The binder covered a patch of strands and loops on a ricin B lectin domain-containing protein from Pseudonocardiaceae, where aromatic, polar and charged side chains lay close together. It was a 63-residue minibinder with three helices. Every structure and binding outcome described here was computed, and none was measured.

Target sequence: MRRTIAAIALVLGATAPAASAHAAEGDFIDRYHNVATGRMLDDSFEHGLRVMPDYGNDHQAWHVHPWEDGAVEIRNVATDRCLDDSFEFGLRTHPCNQMAFQNWFGIVWEDKTVTLVNKVTGRAVDDSFEHGLRSFERNDGPWQRW

Starting binder sequence: MSELEIYREALKLFSLAEIARHVQFYQAQRARVKHPDSIEFYDDMIELSTEAYYEKARELAAQ

Co-folded model of the target and the binder:
């Protein structure tokens, strides 16, 4: 699986880059399996964003589209909604809007796992049995590796 | 603050060209999505971003 290394740039949601008019290089489908918990990132209209056992279905498949600044949009194949983090609403899926709240940097580690860091909030996608799925302060631990 | 108010304020920070690109994006998404919740969102965003476009245009014309 190819992972995009992205430069981190703090940009408020109001200045999202206009990347799609220039070739969408390296679009791919990915699945996010948490190293610490073994649970899959999952979206459905019925349940929203959550983690579930690996069912091998489109609810657990994500279309990844890179922007020119190295951030990515992460859109669920089944629901067509984007991974989104904000201080107001927290980690969620939301209709794709090309605002920076839906832009993520994928920090790829030597073992090919990725930490997904929100461009606006600086928080990482994190799963643990103690706290469940959330955005949380980046700590590079196995709960934030997918 | 409501979600639409957050987006309205964010759009005010965009250039006229950026607002126009967002209008076009929301229109393109509206044409392809099927779920009622997504349809409602893009209908709202088309209206909101179109308003932001003309507001910015009037401001620039007054300078």
């Amino acid at each position: 699986m190819r992972r995009t290394i992205a430069a981190i740039a703090l940009v408020l949601g109001a200045t999202a880059p206009a990347a799609s008019a220039h070739a969408a290089e390296g679009d791919f489908i990915d699945r996010y399996h948490n190293v610490a918990t073994g649970r899959m990132l999952d979206d459905s209209f019925e349940h929203g964003l959550r983690v579930m056992p690996d069912y091998g279905n489109d609810h657990q498949a994500w279309h990844v589209h890179p922007w020119e600044d190295g951030a990515v949009e992460i859109r669920n194949v089944a629901t067509d909604r984007c991974l989104d983090d904000s201080f107001e609403f927290g980690l969620r899926t939301h209709p794709c809007n090309q605002m920076a709240f839906q832009n993520w940097f994928g920090i790829v580690w030597e073992d090919k796992t990725v930490t997904l860091v929100n461009k606006v909030t600086g928080r990482a996608v994190d799963d643990s049995f103690e706290h469940g799925l959330r955005s949380f302060e980046r700590n590079d631990g196995p709960w934030q590796r997918w | 603050m409501s979600e639409l108010e957050i987006y309205r304020e964010a759009l005010k920070l965009f250039s006229l060209a950026e607002i126009a690109r967002h209008v076009q994006f929301y229109q393109a998404q509206r044409a392809r999505v099927k779920h009622p919740d997504s349809i409602e969102f893009y209908d709202d965003m088309i209206e909101l971003s179109t308003e932001a476009y003309y507001e910015k245009a009037r401001e620039l014309a007054a300078q």

Each candidate carried several binder mutations and was compared with the current lead, initially the starting design.

## Candidate 1

Phenylalanine 14 to glycine, phenylalanine 25 to glutamine and arginine 32 to leucine weakened the modelled interaction. The two rings had rested against the target's Met99 and its Cys96–Gln98 loop, and the arginine had formed a salt bridge with target Asp80. No reliable binding arrangement emerged, perhaps because nonpolar surface and a charge pair were removed together.

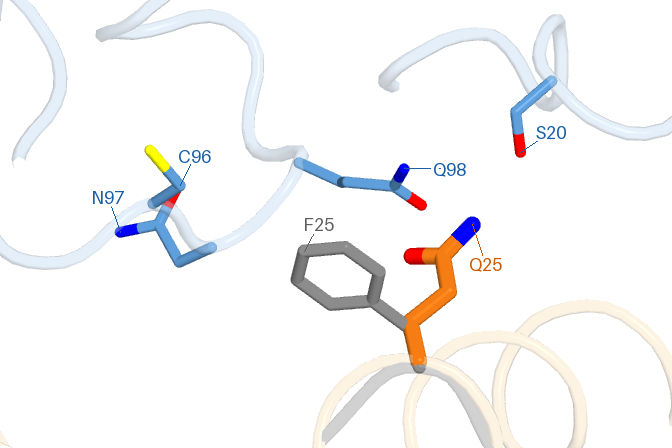
Phenylalanine 25 to glutamine on the earlier pose, near target Cys96, Asn97 and Gln98, with the old side chain gray, the new one orange and target residues blue. Here and below, any dashes link polar atoms that lie close in one sampled model; the description keeps to bonds found in a majority of the models.

## Candidate 2

Glutamate 3 to tryptophan, tyrosine 7 to valine and phenylalanine 41 to serine were predicted to impair binding. All three original residues had touched target His94, the first two through hydrogen bonds. Valine cannot supply such a bond, and serine offers little of a ring's surface, which may explain the uncertain placement.

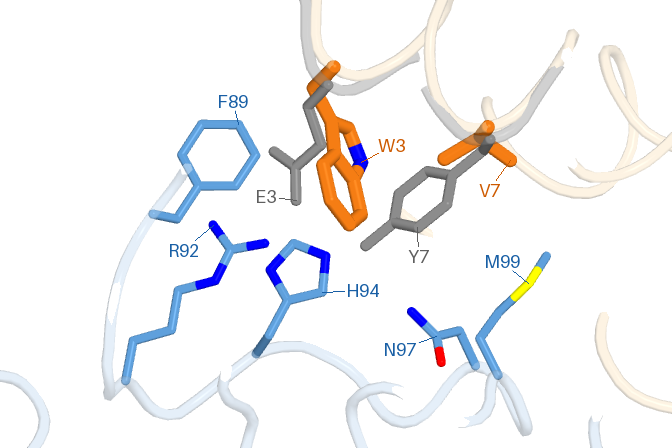
Glutamate 3 to tryptophan and tyrosine 7 to valine on the earlier pose, near target Arg92, His94 and Asn97.

## Candidate 3

With glutamate 3 to phenylalanine, tyrosine 7 to aspartate and phenylalanine 25 to tyrosine, the modelled interaction grew stronger. The binder shifted, bringing its Ile6 against target Phe101 and its Ala10 against target Met99. The new Phe3 leaned on target His94 but gave up the salt bridge to Arg92. Binder Asp7 retained a hydrogen bond to target Asn97, and binder Tyr25 kept the old ring's loop contacts. The added nonpolar contact may have outweighed the losses. This became the current lead.

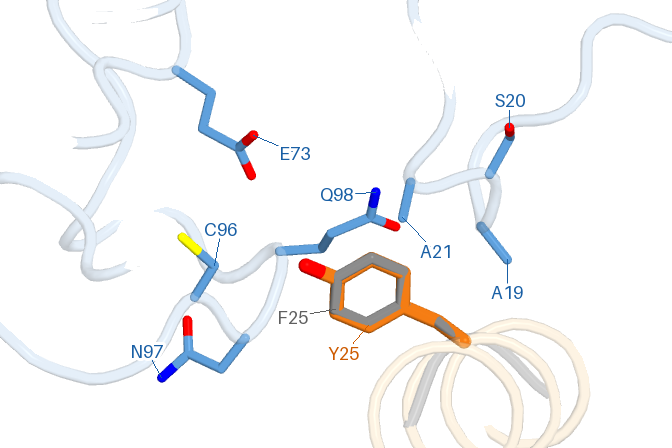
Phenylalanine 25 to tyrosine, with the old binder laid onto the new pose, near target Cys96, Asn97 and Gln98.

## Candidate 4

Phenylalanine 3 to glutamate, aspartate 7 to tyrosine and serine 38 to aspartate gave what was expected to be a much weaker binder. Two mutations restored starting residues facing target His94 and Asn97, while the third put a charge where serine had grazed target Phe45. The binder could not be placed reliably, and the old contacts did not explain why.

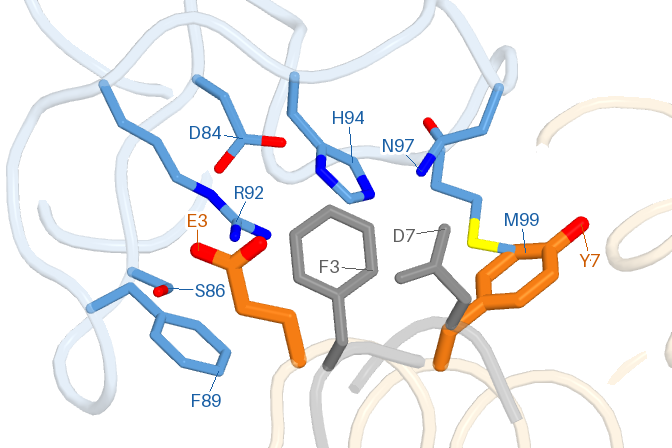
Aspartate 7 to tyrosine and phenylalanine 3 to glutamate on the earlier pose, near target Arg92, His94 and Asn97.

## Candidate 5

Aspartate 7 to tyrosine, glutamine 29 to arginine and serine 49 to alanine greatly weakened the modelled interaction, leaving no dependable pose. Only the aspartate had made steady contacts, with target Asn97 and Met99. Tyrosine had reached both in the starting design, so the cause was unclear.

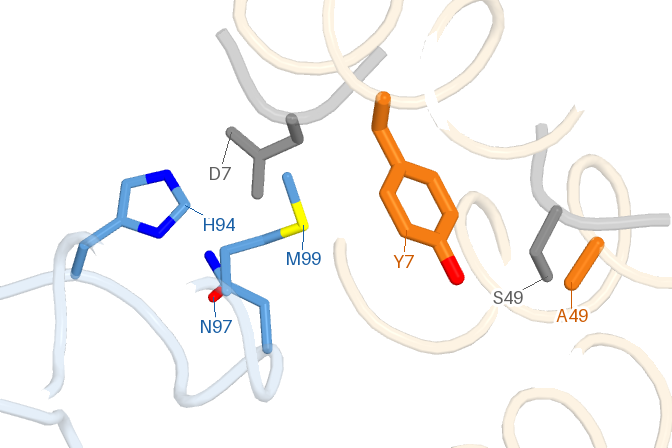
Aspartate 7 to tyrosine and serine 49 to alanine, with target His94, Asn97 and Met99.

## Candidate 6

Phenylalanine 3 to leucine, aspartate 7 to serine and tyrosine 25 to phenylalanine were predicted to impair binding severely. These mutations trimmed side chains that had met target His94, Asn97 and the surrounding loop. Small losses may have added up, though the model was too uncertain to show this.

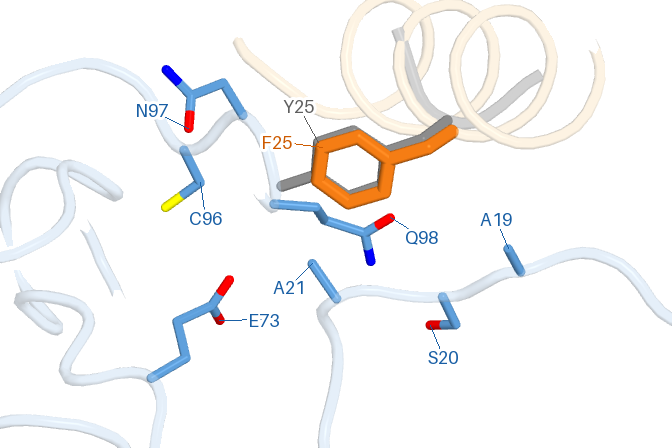
Tyrosine 25 to phenylalanine, near target Cys96, Asn97 and Gln98.

## Candidate 7

After arginine 21 to lysine, serine 38 to threonine and tyrosine 42 to aspartate, the modelled interaction was far weaker and its geometry unresolved. The first two positions had made little contact. Binder Tyr42, however, had covered target Pro95 and hydrogen-bonded to the Cys96 backbone, making its replacement by a short, charged side chain the likeliest cause.

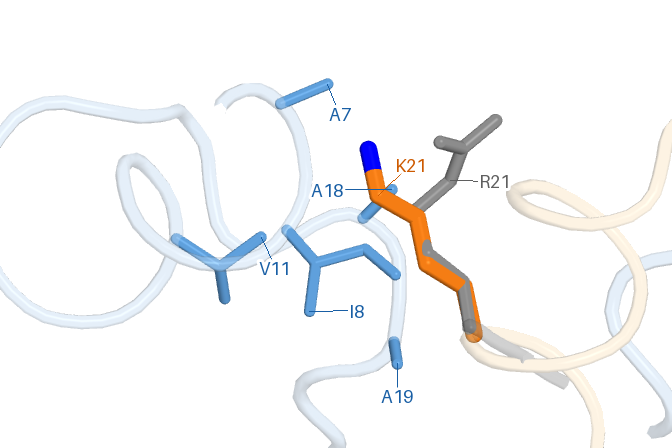
Arginine 21 to lysine on the earlier pose, with target Ala7, Ile8, Val11, Ala18 and Ala19.

## Candidate 8

Isoleucine 6 to alanine, tyrosine 26 to glutamate and tyrosine 42 to threonine yielded a much weaker predicted binder. The isoleucine had lain against target Glu88, Phe89 and Phe101, and the tyrosines had bonded to the backbone of target Asn97 and Cys96. No convincing complex formed, plausibly because the shorter replacements could not span those distances.

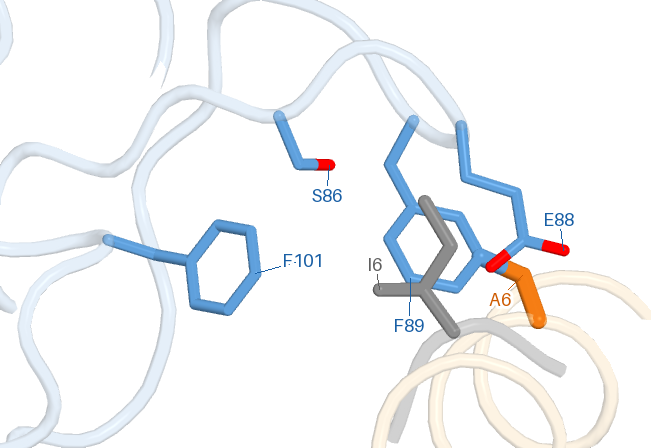
Isoleucine 6 to alanine, near target Glu88, Phe89 and Phe101.

## Candidate 9

Phenylalanine 3 to glutamate, glutamine 29 to arginine and serine 38 to aspartate made the modelled interaction much stronger. In a shifted pose, binder Glu3 regained its salt bridge with target Arg92, and binder Asp38 formed one with target Arg81. Binder Arg29, despite the like charge of target Arg75 nearby, paired with target Asp80 and bonded to its backbone. Binder Asp7 lost its hydrogen bond to target Asn97.

Each mutation had already appeared in candidate 4 or 5, so the benefit apparently depended on the combination, with complementary charges spread across the interface. This became the current lead.

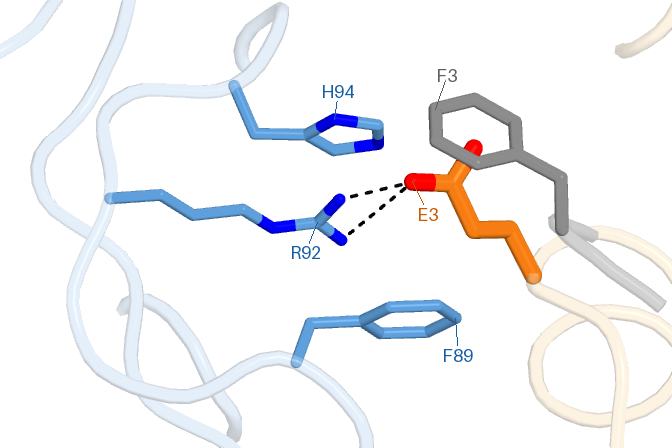
Phenylalanine 3 to glutamate, with the old binder laid onto the new pose, near target Phe89, Arg92 and His94.

## Candidate 10

Leucine 11 to methionine, tyrosine 26 to leucine and aspartate 38 to histidine were predicted to impair binding sharply, and no trustworthy pose remained. Methionine could plausibly replace leucine against target Met99. The probable costs were the tyrosine's hydrogen bond to the target Asn97 backbone and the negative charge facing target Arg81.

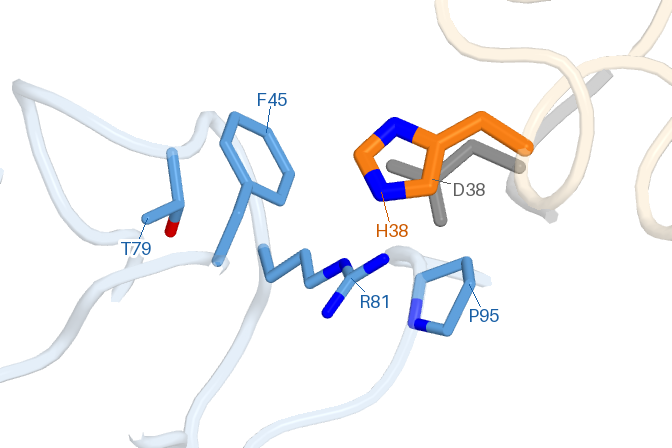
Aspartate 38 to histidine on the earlier pose, near target Phe45 and Arg81.

## Candidate 11

The modelled interaction became far weaker with phenylalanine 14 to tyrosine, histidine 35 to glutamine and phenylalanine 41 to glutamate. The original rings had met target Met99, Phe45 and the His94–Pro95–Asn97 surface, respectively. Placing a charge on that last surface may have been especially costly, but the binder's position was too uncertain to tell.

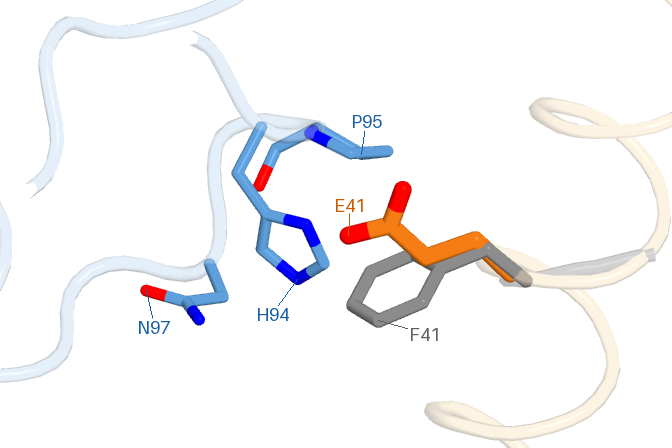
Phenylalanine 41 to glutamate on the earlier pose, near target His94, Pro95 and Asn97.

## Candidate 12

Serine 2 to asparagine, tyrosine 26 to phenylalanine and phenylalanine 41 to leucine produced a much weaker predicted binder, with no settled pose. The serine had only brushed target Phe89. The other mutations removed the hydroxyl that bonded to target Asn97 and the flat ring over target His94 and Pro95, suggesting that nonpolar character alone was insufficient at one or both sites.

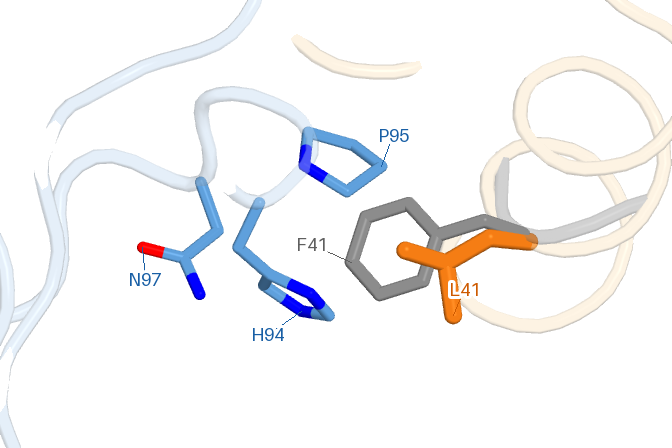
Phenylalanine 41 to leucine on the earlier pose, near target His94, Pro95 and Asn97.

## Candidate 13

Aspartate 7 to tyrosine, alanine 10 to isoleucine and aspartate 37 to glutamate were predicted to improve binding. Where aspartate had scarcely reached the target, binder Tyr7 hydrogen-bonded to target His94 and Asn97 and lay against Met99 and Phe101. Binder Ile10 extended alanine's contact with target Met99 to Phe101. Binder Glu37, one carbon longer than aspartate, turned a glancing contact with target Arg81 into a salt bridge.

Greater reach seemed the common benefit, although candidates 4 and 5 showed that tyrosine at position 7 guaranteed nothing. This became the current lead.

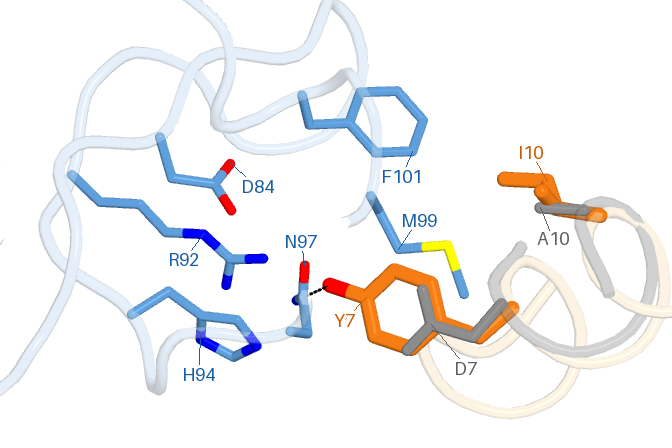
Aspartate 7 to tyrosine and alanine 10 to isoleucine, near target His94, Asn97, Met99 and Phe101.

## Candidate 14

Glutamate 3 to alanine, tyrosine 7 to isoleucine and tyrosine 42 to phenylalanine greatly weakened the modelled interaction. They removed the polar groups that had engaged target Arg92, His94, Asn97 and the Cys96 backbone. Such bonds help fix orientation, which may be why no clear arrangement was found.

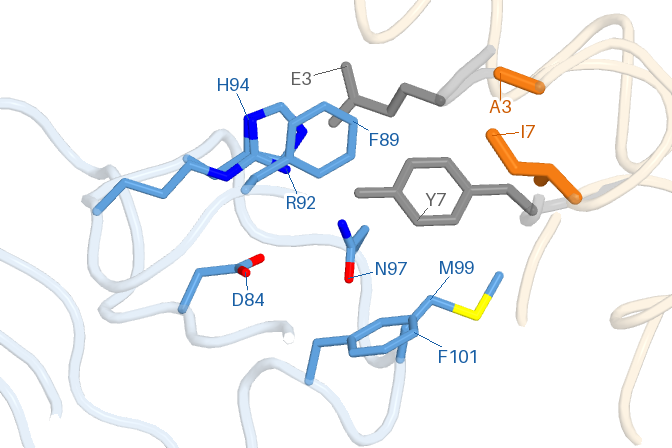
Tyrosine 7 to isoleucine and glutamate 3 to alanine on the earlier pose, near target Arg92, His94 and Asn97.

## Candidate 15

With isoleucine 6 to histidine, isoleucine 10 to tyrosine and aspartate 38 to methionine, the design was expected to bind far more weakly. Binder His6 touched target Glu88 and Phe89 instead of Phe101, and binder Tyr10 kept target Phe101 but lost Met99. The methionine spread over target Phe45, Asp80, Arg81 and Pro95 but could form no salt bridge. Binder Arg32 also lost its pairing with target Asp80. The new contacts apparently could not compensate.

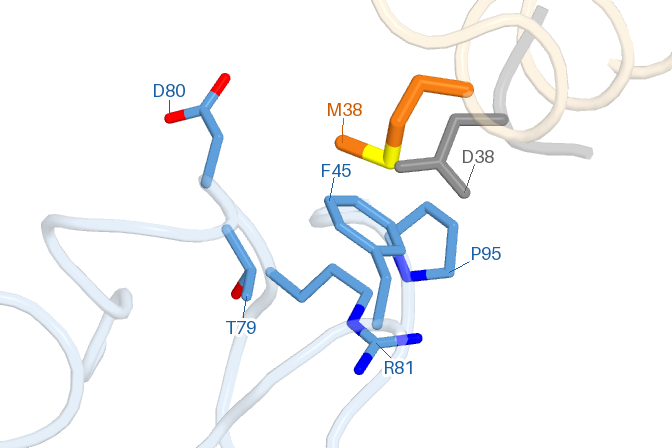
Aspartate 38 to methionine, near target Phe45, Asp80, Arg81 and Pro95.

## Candidate 16

Arginine 21 to glutamine, glutamate 37 to histidine and aspartate 38 to serine were predicted to impair binding heavily. The hydrogen bond from position 21 to target Gln98 disappeared, as did the salt bridges to target Arg81. A new bond between binder Tyr7 and target Arg92 seemingly did little to offset the missing charge pairing.

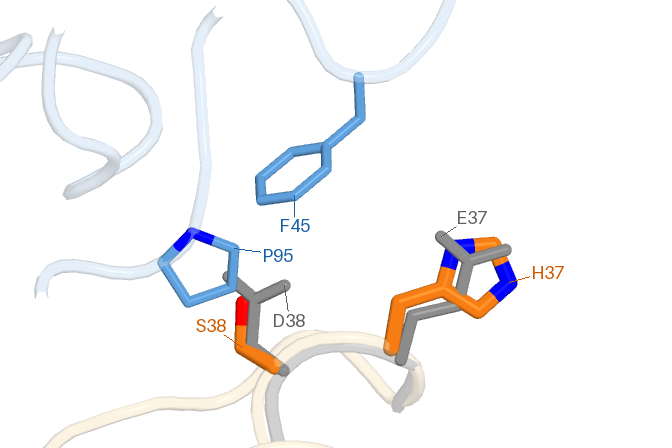
Aspartate 38 to serine and glutamate 37 to histidine, with the old binder laid onto the new pose, near target Phe45 and Pro95.

## Candidate 17

Tyrosine 25 to glutamine, arginine 29 to lysine and phenylalanine 41 to valine left the modelled interaction much weaker and the pose in doubt. Both rings had covered parts of the target's His94–Gln98 stretch, and their loss probably mattered. Lysine kept the charge facing target Asp80 but lacks arginine's broad hydrogen-bonding group.

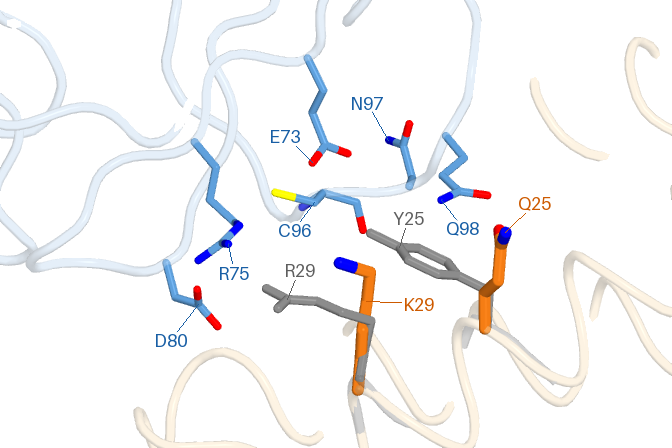
Tyrosine 25 to glutamine and arginine 29 to lysine on the earlier pose, near target Asp80, Cys96 and Gln98.

## Candidate 18

Tyrosine 25 to glutamate, tyrosine 26 to leucine and aspartate 38 to asparagine gave a far weaker predicted binder. The pose shifted, and the tyrosines' hydrogen bonds to the target Cys96 and Asn97 backbone vanished, although the replacements still touched Gln98 and Asn97. Binder Asn38 met target Phe45 and bonded to the Thr79 backbone, but lost the salt bridge to Arg81. The first helix also traded contacts, so the cost was probably shared.

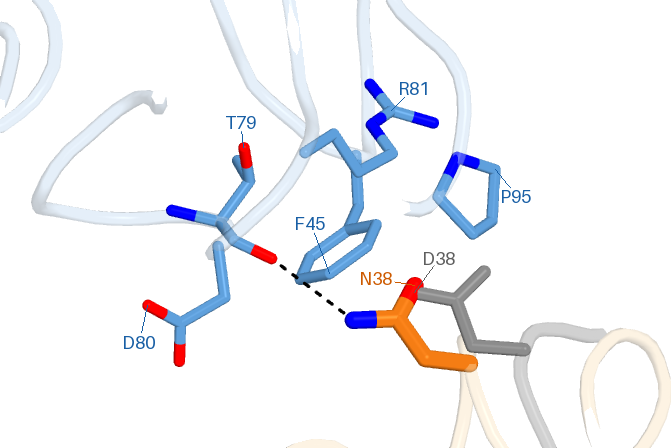
Aspartate 38 to asparagine, near target Phe45, Thr79 and Arg81.

## Candidate 19

Isoleucine 10 to glycine, alanine 28 to serine and glutamate 37 to aspartate were predicted to impair binding severely, leaving no credible placement. Position 28 had made no steady contact. Glycine removed the side chain against target Met99 and Phe101 and may have destabilized the helix, while aspartate shortened the reach toward target Arg81.

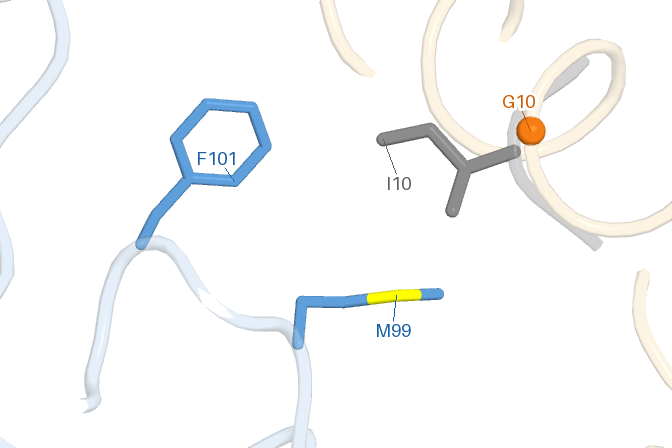
Isoleucine 10 to glycine on the earlier pose, near target Met99 and Phe101.

## The final design

Candidate 13 was the best overall, with a confidently modelled interface and far stronger predicted binding than the starting design. It carried Ile10, Tyr25, Arg29, Glu37 and Asp38, while positions 3 and 7 had returned to their original residues.

Final binder sequence: MSELEIYREILKLFSLAEIARHVQYYQARRARVKHPEDIEFYDDMIELSTEAYYEKARELAAQ

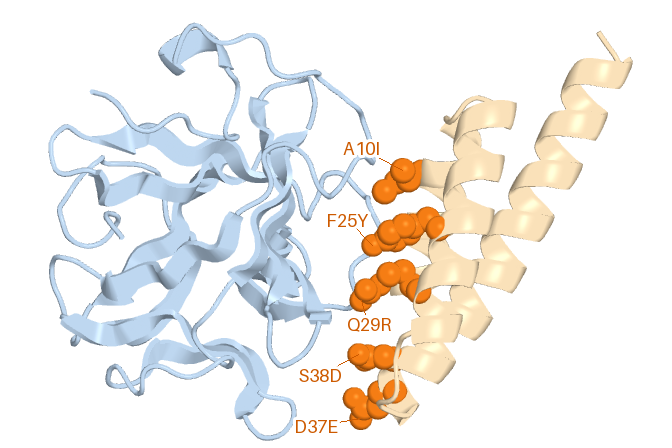
The final complex, with the target pale blue, the binder pale orange and side chains that differ from the start as orange spheres.

## What the target wants

Because mutations came in groups, the preferences at single positions remain inferences. The predictions favored aromatic cover for the target's His94–Gln98 stretch: binder Phe41 over His94 and Pro95, and binder Tyr25, Tyr26 and Tyr42 offering hydrogen bonds to the loop's backbone. Around target Met99 and Phe101, they favored nonpolar contact from binder Ile6, Ile10, Leu11 and Phe14, joined by Tyr7, which also bonded to target His94 and Asn97.

Around this center, the models favored matched charges: binder Glu3 for target Arg92, binder Arg29 and Arg32 for target Asp80, and binder Glu37 and Asp38 for target Arg81. They disfavored combinations that removed the rings at positions 25, 26, 41 or 42, stripped the hydroxyls from those tyrosines, introduced glycine beside target Met99, or neutralized the acids facing target Arg81.